Side-chain replacements in a minibinder against 8-oxo-dGTP diphosphatase

The target was an 8-oxo-dGTP diphosphatase from the Terrabacteria group, a type of enzyme that hydrolyzes an oxidized nucleotide before it can enter DNA. Its binding site consisted mostly of strands and loops, with a mixture of hydrophobic, polar and charged side chains.

Target sequence: MKKVSVVAAVIYNDKNEILITQRVDGQFNGLWEFPGGKIESNETHKEALIREIKEELNIDINIGDFITTVNYNYPTFELEMYVYKCFIFNGLINLNVHSSYKWISKTELNFIKWVPADIEIIDKLMNNW

The starting design was a helical minibinder of 63 residues: QNEEEIEQEAEYFLELMSSREARYFSKKELREMAEELIEKVGKYSGERSRRLLAKLRRVFRNL

Every structure and every effect on binding described here was computed, and none was measured. Each mutant was built from the best design so far, called the incumbent, and compared with it.

The first mutant carried E21D. Glu21, in the binder's second helix, formed a salt bridge with the target's Arg23 and lay against its Phe77. Predicted affinity was essentially unchanged, and the starting design remained the incumbent. The shorter aspartate kept the salt bridge but no longer reached Phe77. Next door, binder Arg20 gained contact with target Val97 while leaving Arg23 and Glu33, so gains and losses may have cancelled.

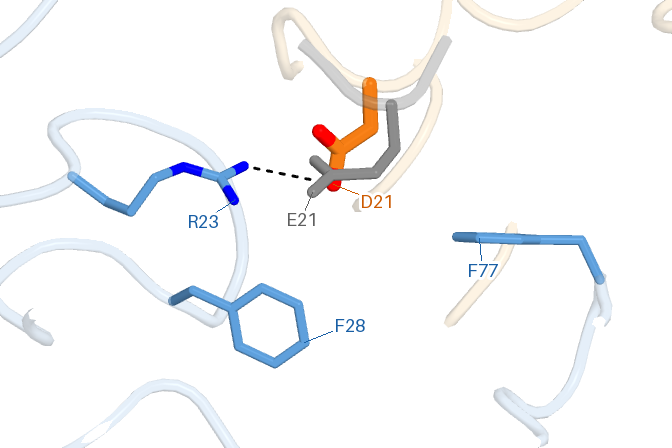
E21D beside target Arg23, Phe28 and Phe77, with the old side chain in gray, the new one in orange and target residues in blue. Here and below, any dashes link polar atoms that lie close in one sampled model; some don't hold up in repeat predictions, and the text doesn't count them.

Y24V altered the same helix, where the binder's Tyr24 rested on target Val4, Val6, Lys38 and Phe77 and made a backbone hydrogen bond to Lys38. This mutant underperformed severely in silico, and no reliable binding arrangement was found. Valine is probably too short to span that patch, and its branching also suits a helix poorly.

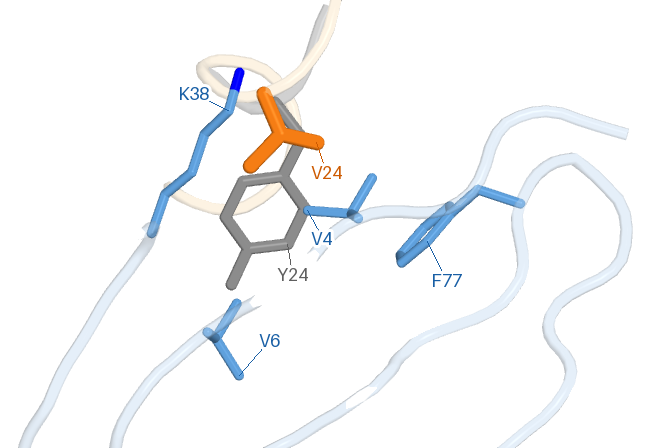
Y24V laid onto the earlier design's pose, with target Val4, Val6, Lys38 and Phe77.

In the binder's first helix, L16M replaced a leucine that only grazed target Thr76. The mutant was superior by the score and became the incumbent. Met16 reached target Phe77, plausibly because its long, unbranched chain could bend toward the ring. The rest of the helix also engaged more closely: Glu9 met target Pro75, while Tyr12 gained a hydrogen bond to target Gln27 and contact with Phe77.

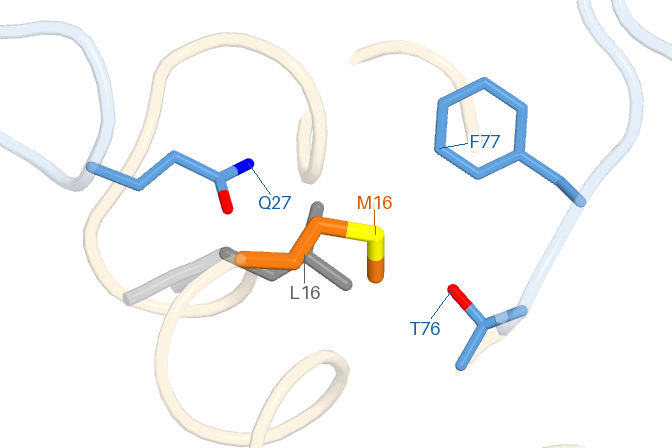
L16M with target Gln27, Thr76 and Phe77.

E21R reversed the charge of binder Glu21, which in the new incumbent paired with target Arg23 and touched Phe28 and Phe77. Predicted affinity was much lower, and the complex could not be modelled with confidence. The likely cause was that an attraction to Arg23 had become a repulsion.

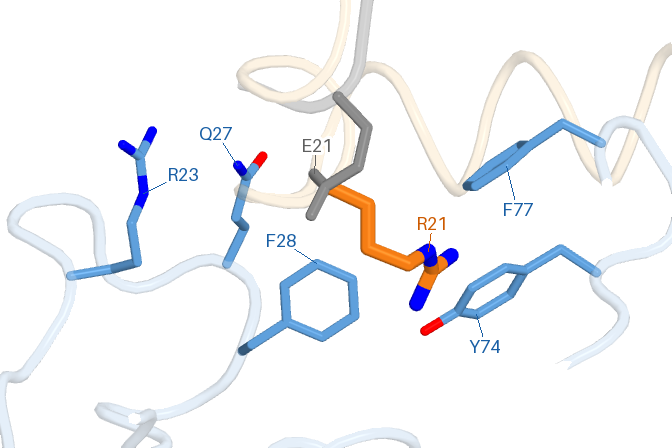
E21R with target Arg23, Gln27, Phe28, Tyr74 and Phe77.

R20H+E21Y changed that glutamate together with its neighbor. Binder Arg20 formed salt bridges with target Glu33 and Glu56 while lying against the like-charged Arg23. The pair proved far inferior by the score and gave no dependable pose. Losing the charged partners and introducing rings could both have hurt, and the effects of the two replacements could not be separated.

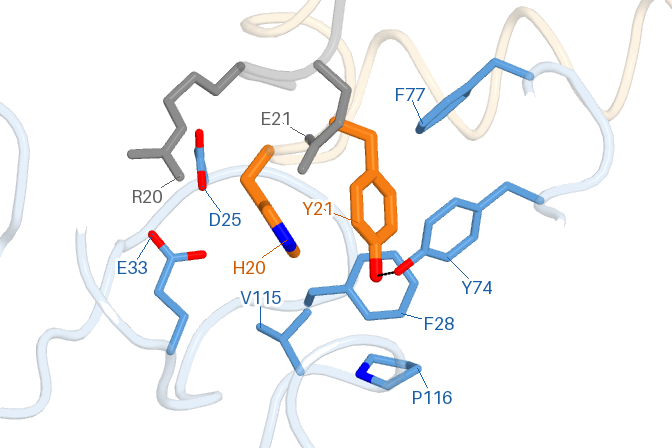
R20H+E21Y with target Asp25, Phe28, Glu33, Tyr74, Phe77, Val115 and Pro116.

R20Y+E21A removed the same salt bridges, those from binder Arg20 to target Glu33 and Glu56 and from binder Glu21 to target Arg23. In silico it underperformed by a wide margin, with the binder's placement left uncertain. Alanine offered Arg23 no countercharge, though the tyrosine might equally have been responsible.

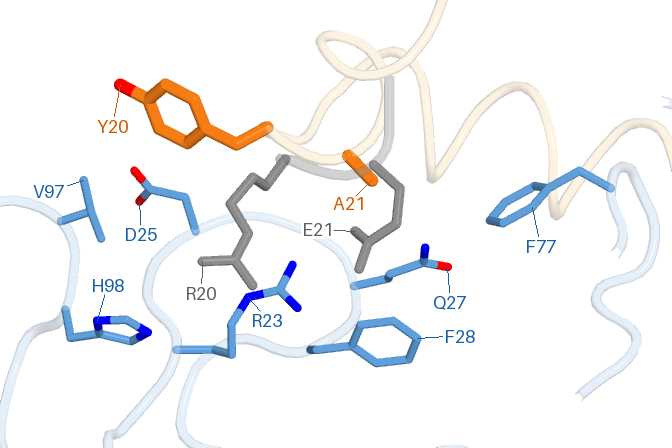
R20Y+E21A laid onto the earlier design's pose, with target Arg23, Asp25, Gln27, Phe28, Phe77, Val97 and His98.

R20Y was then made alone, replacing the arginine that linked the two target glutamates while leaving binder Glu21 intact. Predicted affinity was again far lower. Tyr20 lay against target Arg23 without the salt bridges, and binder Glu9 lost contact with target Pro75. The tyrosine was thus enough to cause a large setback, perhaps because a rigid ring fitted badly among these charged residues.

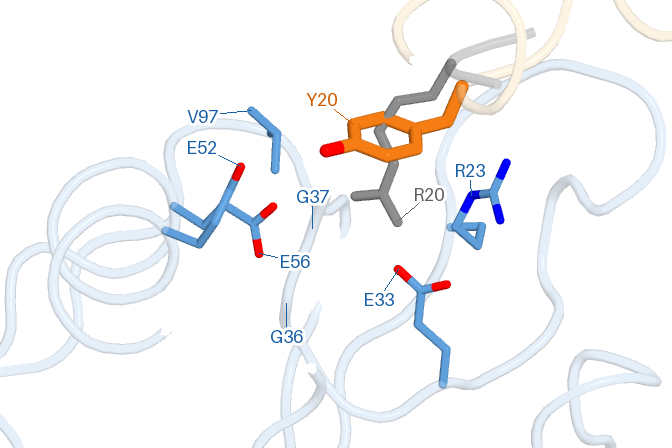
R20Y with target Arg23, Glu33, Gly36, Gly37, Glu52, Glu56 and Val97.

M16I+Y24W changed two binder residues that touched target Phe77, with Tyr24 also covering Val4, Val6 and Lys38. By the score the mutant was greatly inferior, and no trustworthy complex emerged. Isoleucine may have lacked methionine's reach, or tryptophan may have been too large for the patch, but neither was tested alone.

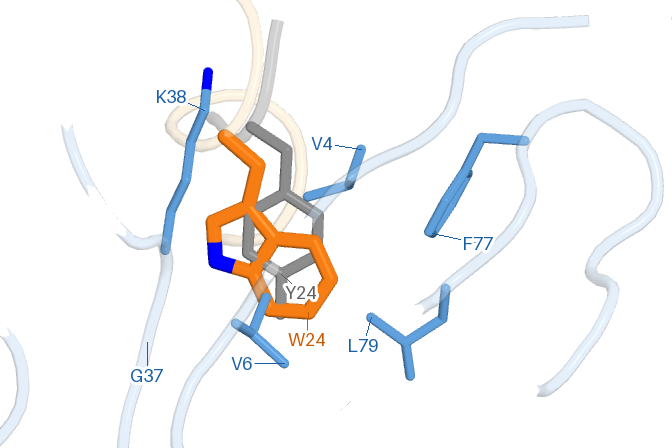
Y24W with target Val4, Val6, Gly37, Lys38, Phe77 and Leu79.

F25I lay in the loop after the binder's second helix, where Phe25 contacted target Lys2, Val4 and Phe77. It underperformed heavily in silico and yielded no convincing pose. Since isoleucine is also hydrophobic, the position seemed to need something more, probably the breadth of a flat ring.

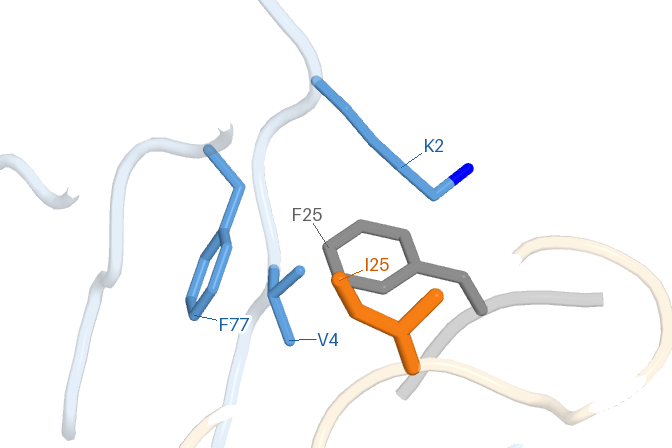
F25I with target Lys2, Val4 and Phe77.

Y12F+E15G returned to the first helix. Binder Tyr12 hydrogen-bonded to target Gln27 and lay against it and the stretch from Tyr74 to Phe77, whereas binder Glu15 by now only brushed Gln27. This mutant outperformed the incumbent in silico and took its place. Phe12 gave up the hydrogen bond but kept the other contacts and added target Phe28, while Gly15 sat lightly beside target Gly26 and Gln27. A nonpolar ring may have suited this aromatic surface, and glycine may have made room for the target loop, but the gain could be credited only to the pair.

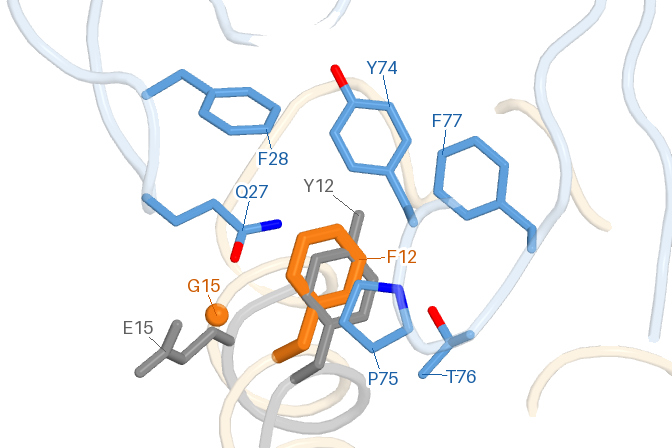
Y12F+E15G with target Gln27, Phe28, Tyr74, Pro75, Thr76 and Phe77.

E21K+F25M replaced both the binder glutamate paired with target Arg23 and the binder ring resting on target Lys2, Val4 and Phe77. Predicted affinity fell sharply, and the model gave no secure placement. A positive charge facing Arg23 and the loss of the ring each echoed an earlier setback, so either could have been the cause.

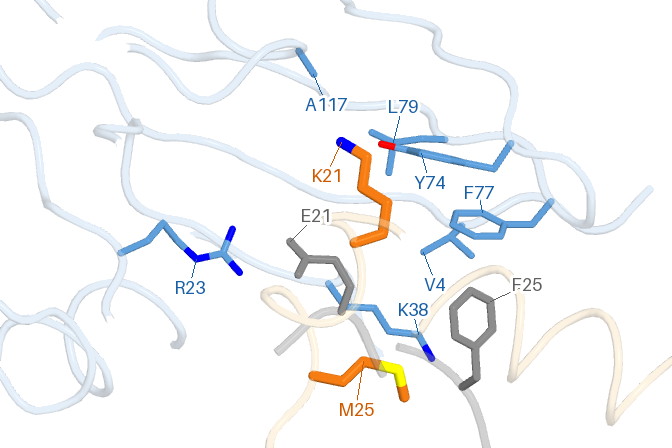
E21K+F25M with target Val4, Arg23, Lys38, Tyr74, Phe77, Leu79 and Ala117.

Y24F removed just the hydroxyl from the binder tyrosine that covered target Val4, Val6, Lys38 and Phe77. The mutant was level with the incumbent by the score and was not carried forward. Phe24 preserved all those contacts and the backbone hydrogen bond to Lys38, suggesting that the ring did the work and the hydroxyl added little.

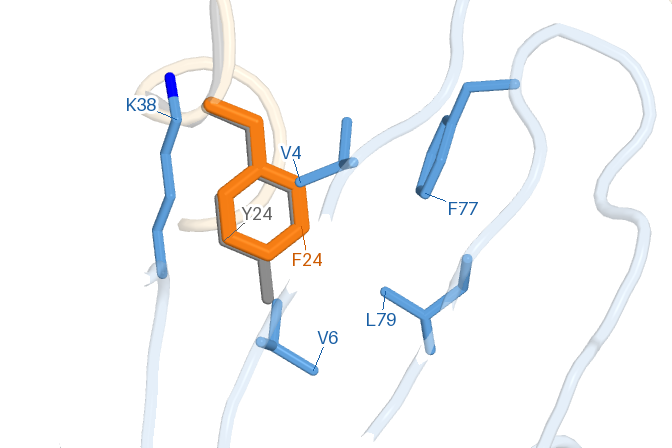
Y24F with target Val4, Val6, Lys38, Phe77 and Leu79.

In S18H+R20S, the outgoing binder residues were Ser18, whose backbone hydrogen-bonded to that of target Gly26, and Arg20, still bridging Glu33 and Glu56 beside Arg23. Predicted affinity hardly moved, so the incumbent stayed. His18 kept the backbone bond, which needs no particular side chain, and Ser20 hydrogen-bonded to target Arg23. The salt bridges were therefore dispensable in this combination, perhaps offset by the new bond and by relief of the repulsion between arginines. That hinted that tyrosine's bulk had been part of the earlier trouble at position 20.

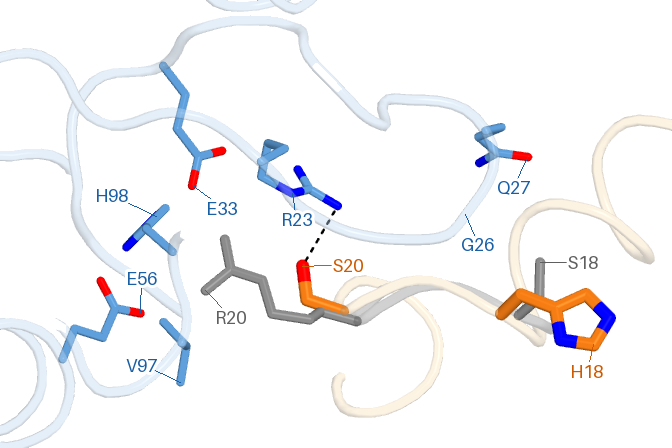
S18H+R20S with target Arg23, Gly26, Gln27, Glu33, Glu56, Val97 and His98.

E21D was tried again, now in a binder carrying Phe12, Gly15 and Met16, where Glu21 paired with target Arg23 and touched Phe28 and Phe77. This time predicted affinity was higher, and the mutant became the incumbent. Asp21 held the salt bridge and added a hydrogen bond to target Gln27. Binder Ser19 also bonded to Gln27 and binder Arg20 met target Val97, although binder Phe25 lost touch with target Val4. The changes in the first helix may have positioned Gln27 to accept these partners, which would explain why the same replacement had been neutral before.

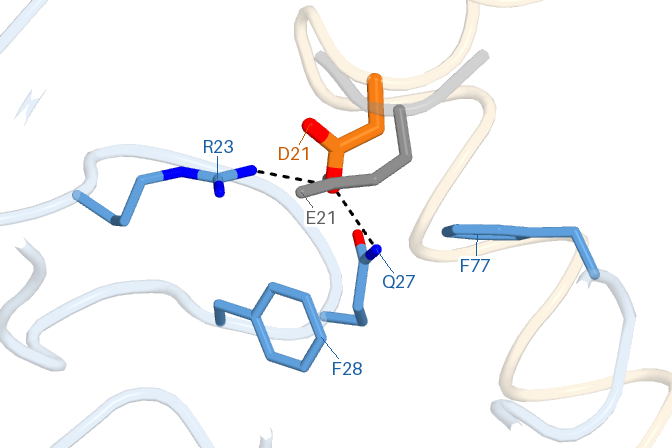
E21D with target Arg23, Gln27, Phe28 and Phe77.

Y24Q put a polar side chain in place of the binder ring lying on target Val4, Val6, Lys38 and Phe77. The result was inferior by the score. Gln24 retained the backbone hydrogen bond to Lys38 but none of the packing, and binder Phe25 regaining Val4 evidently did not compensate. As with valine, the likely cost was leaving a hydrophobic patch uncovered.

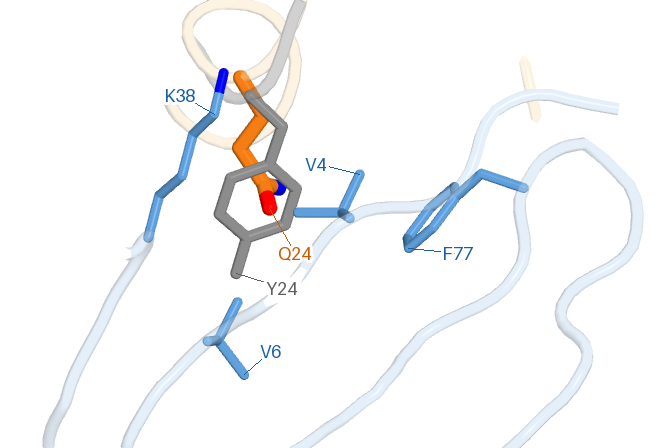
Y24Q with target Val4, Val6, Lys38 and Phe77.

G15Y placed a large side chain where the binder's glycine had barely reached target Gly26 and Gln27. It underperformed in silico and was set aside. Tyr15 pressed against both residues, but binder Met16 lost its backbone hydrogen bond to Gln27. The added bulk probably held the helix away from the loop, trading a useful bond for less useful contact.

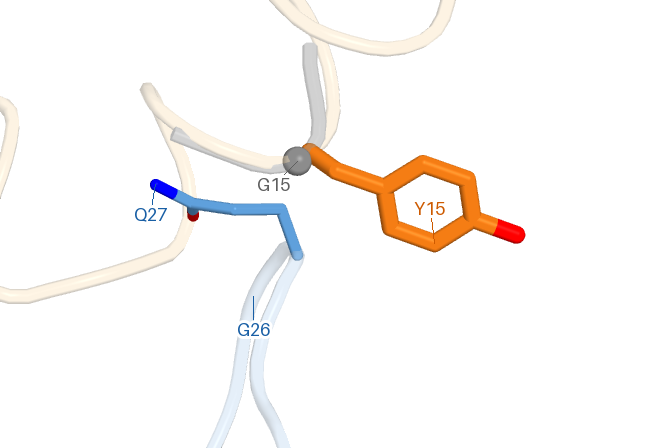
G15Y with target Gly26 and Gln27.

The best design overall carried Y12F+E15G+L16M+E21D. Its predicted affinity was far higher than that of the starting design, and its interface was modelled with confidence.

Final sequence: QNEEEIEQEAEFFLGMMSSRDARYFSKKELREMAEELIEKVGKYSGERSRRLLAKLRRVFRNL

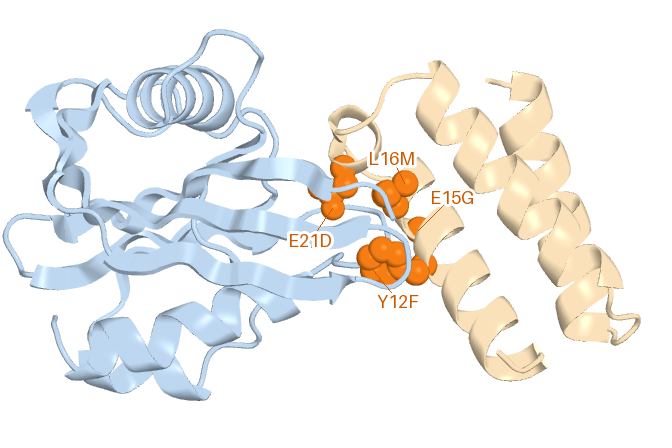
The final complex, with the target in pale blue, the binder in pale orange and the side chains that differ from the start as orange spheres.

Taken together, the predictions favored a hydrophobic cluster around the target's Phe77, built from binder positions 12, 16, 24 and 25. They preferred methionine to leucine at 16, tyrosine or phenylalanine at 24 to cover target Val4 and Val6, and phenylalanine at 25. Phenylalanine at 12 did well in combination with glycine at 15. On the polar side, they favored an acid at binder position 21 facing target Arg23, with aspartate best once it could also bond to Gln27. Position 20 accepted arginine or, alongside His18, serine. The replacements to avoid, by these predictions, were a positive charge at 21, a bulky ring at 20 or 15, and the loss of the aromatic ring at 24 or 25.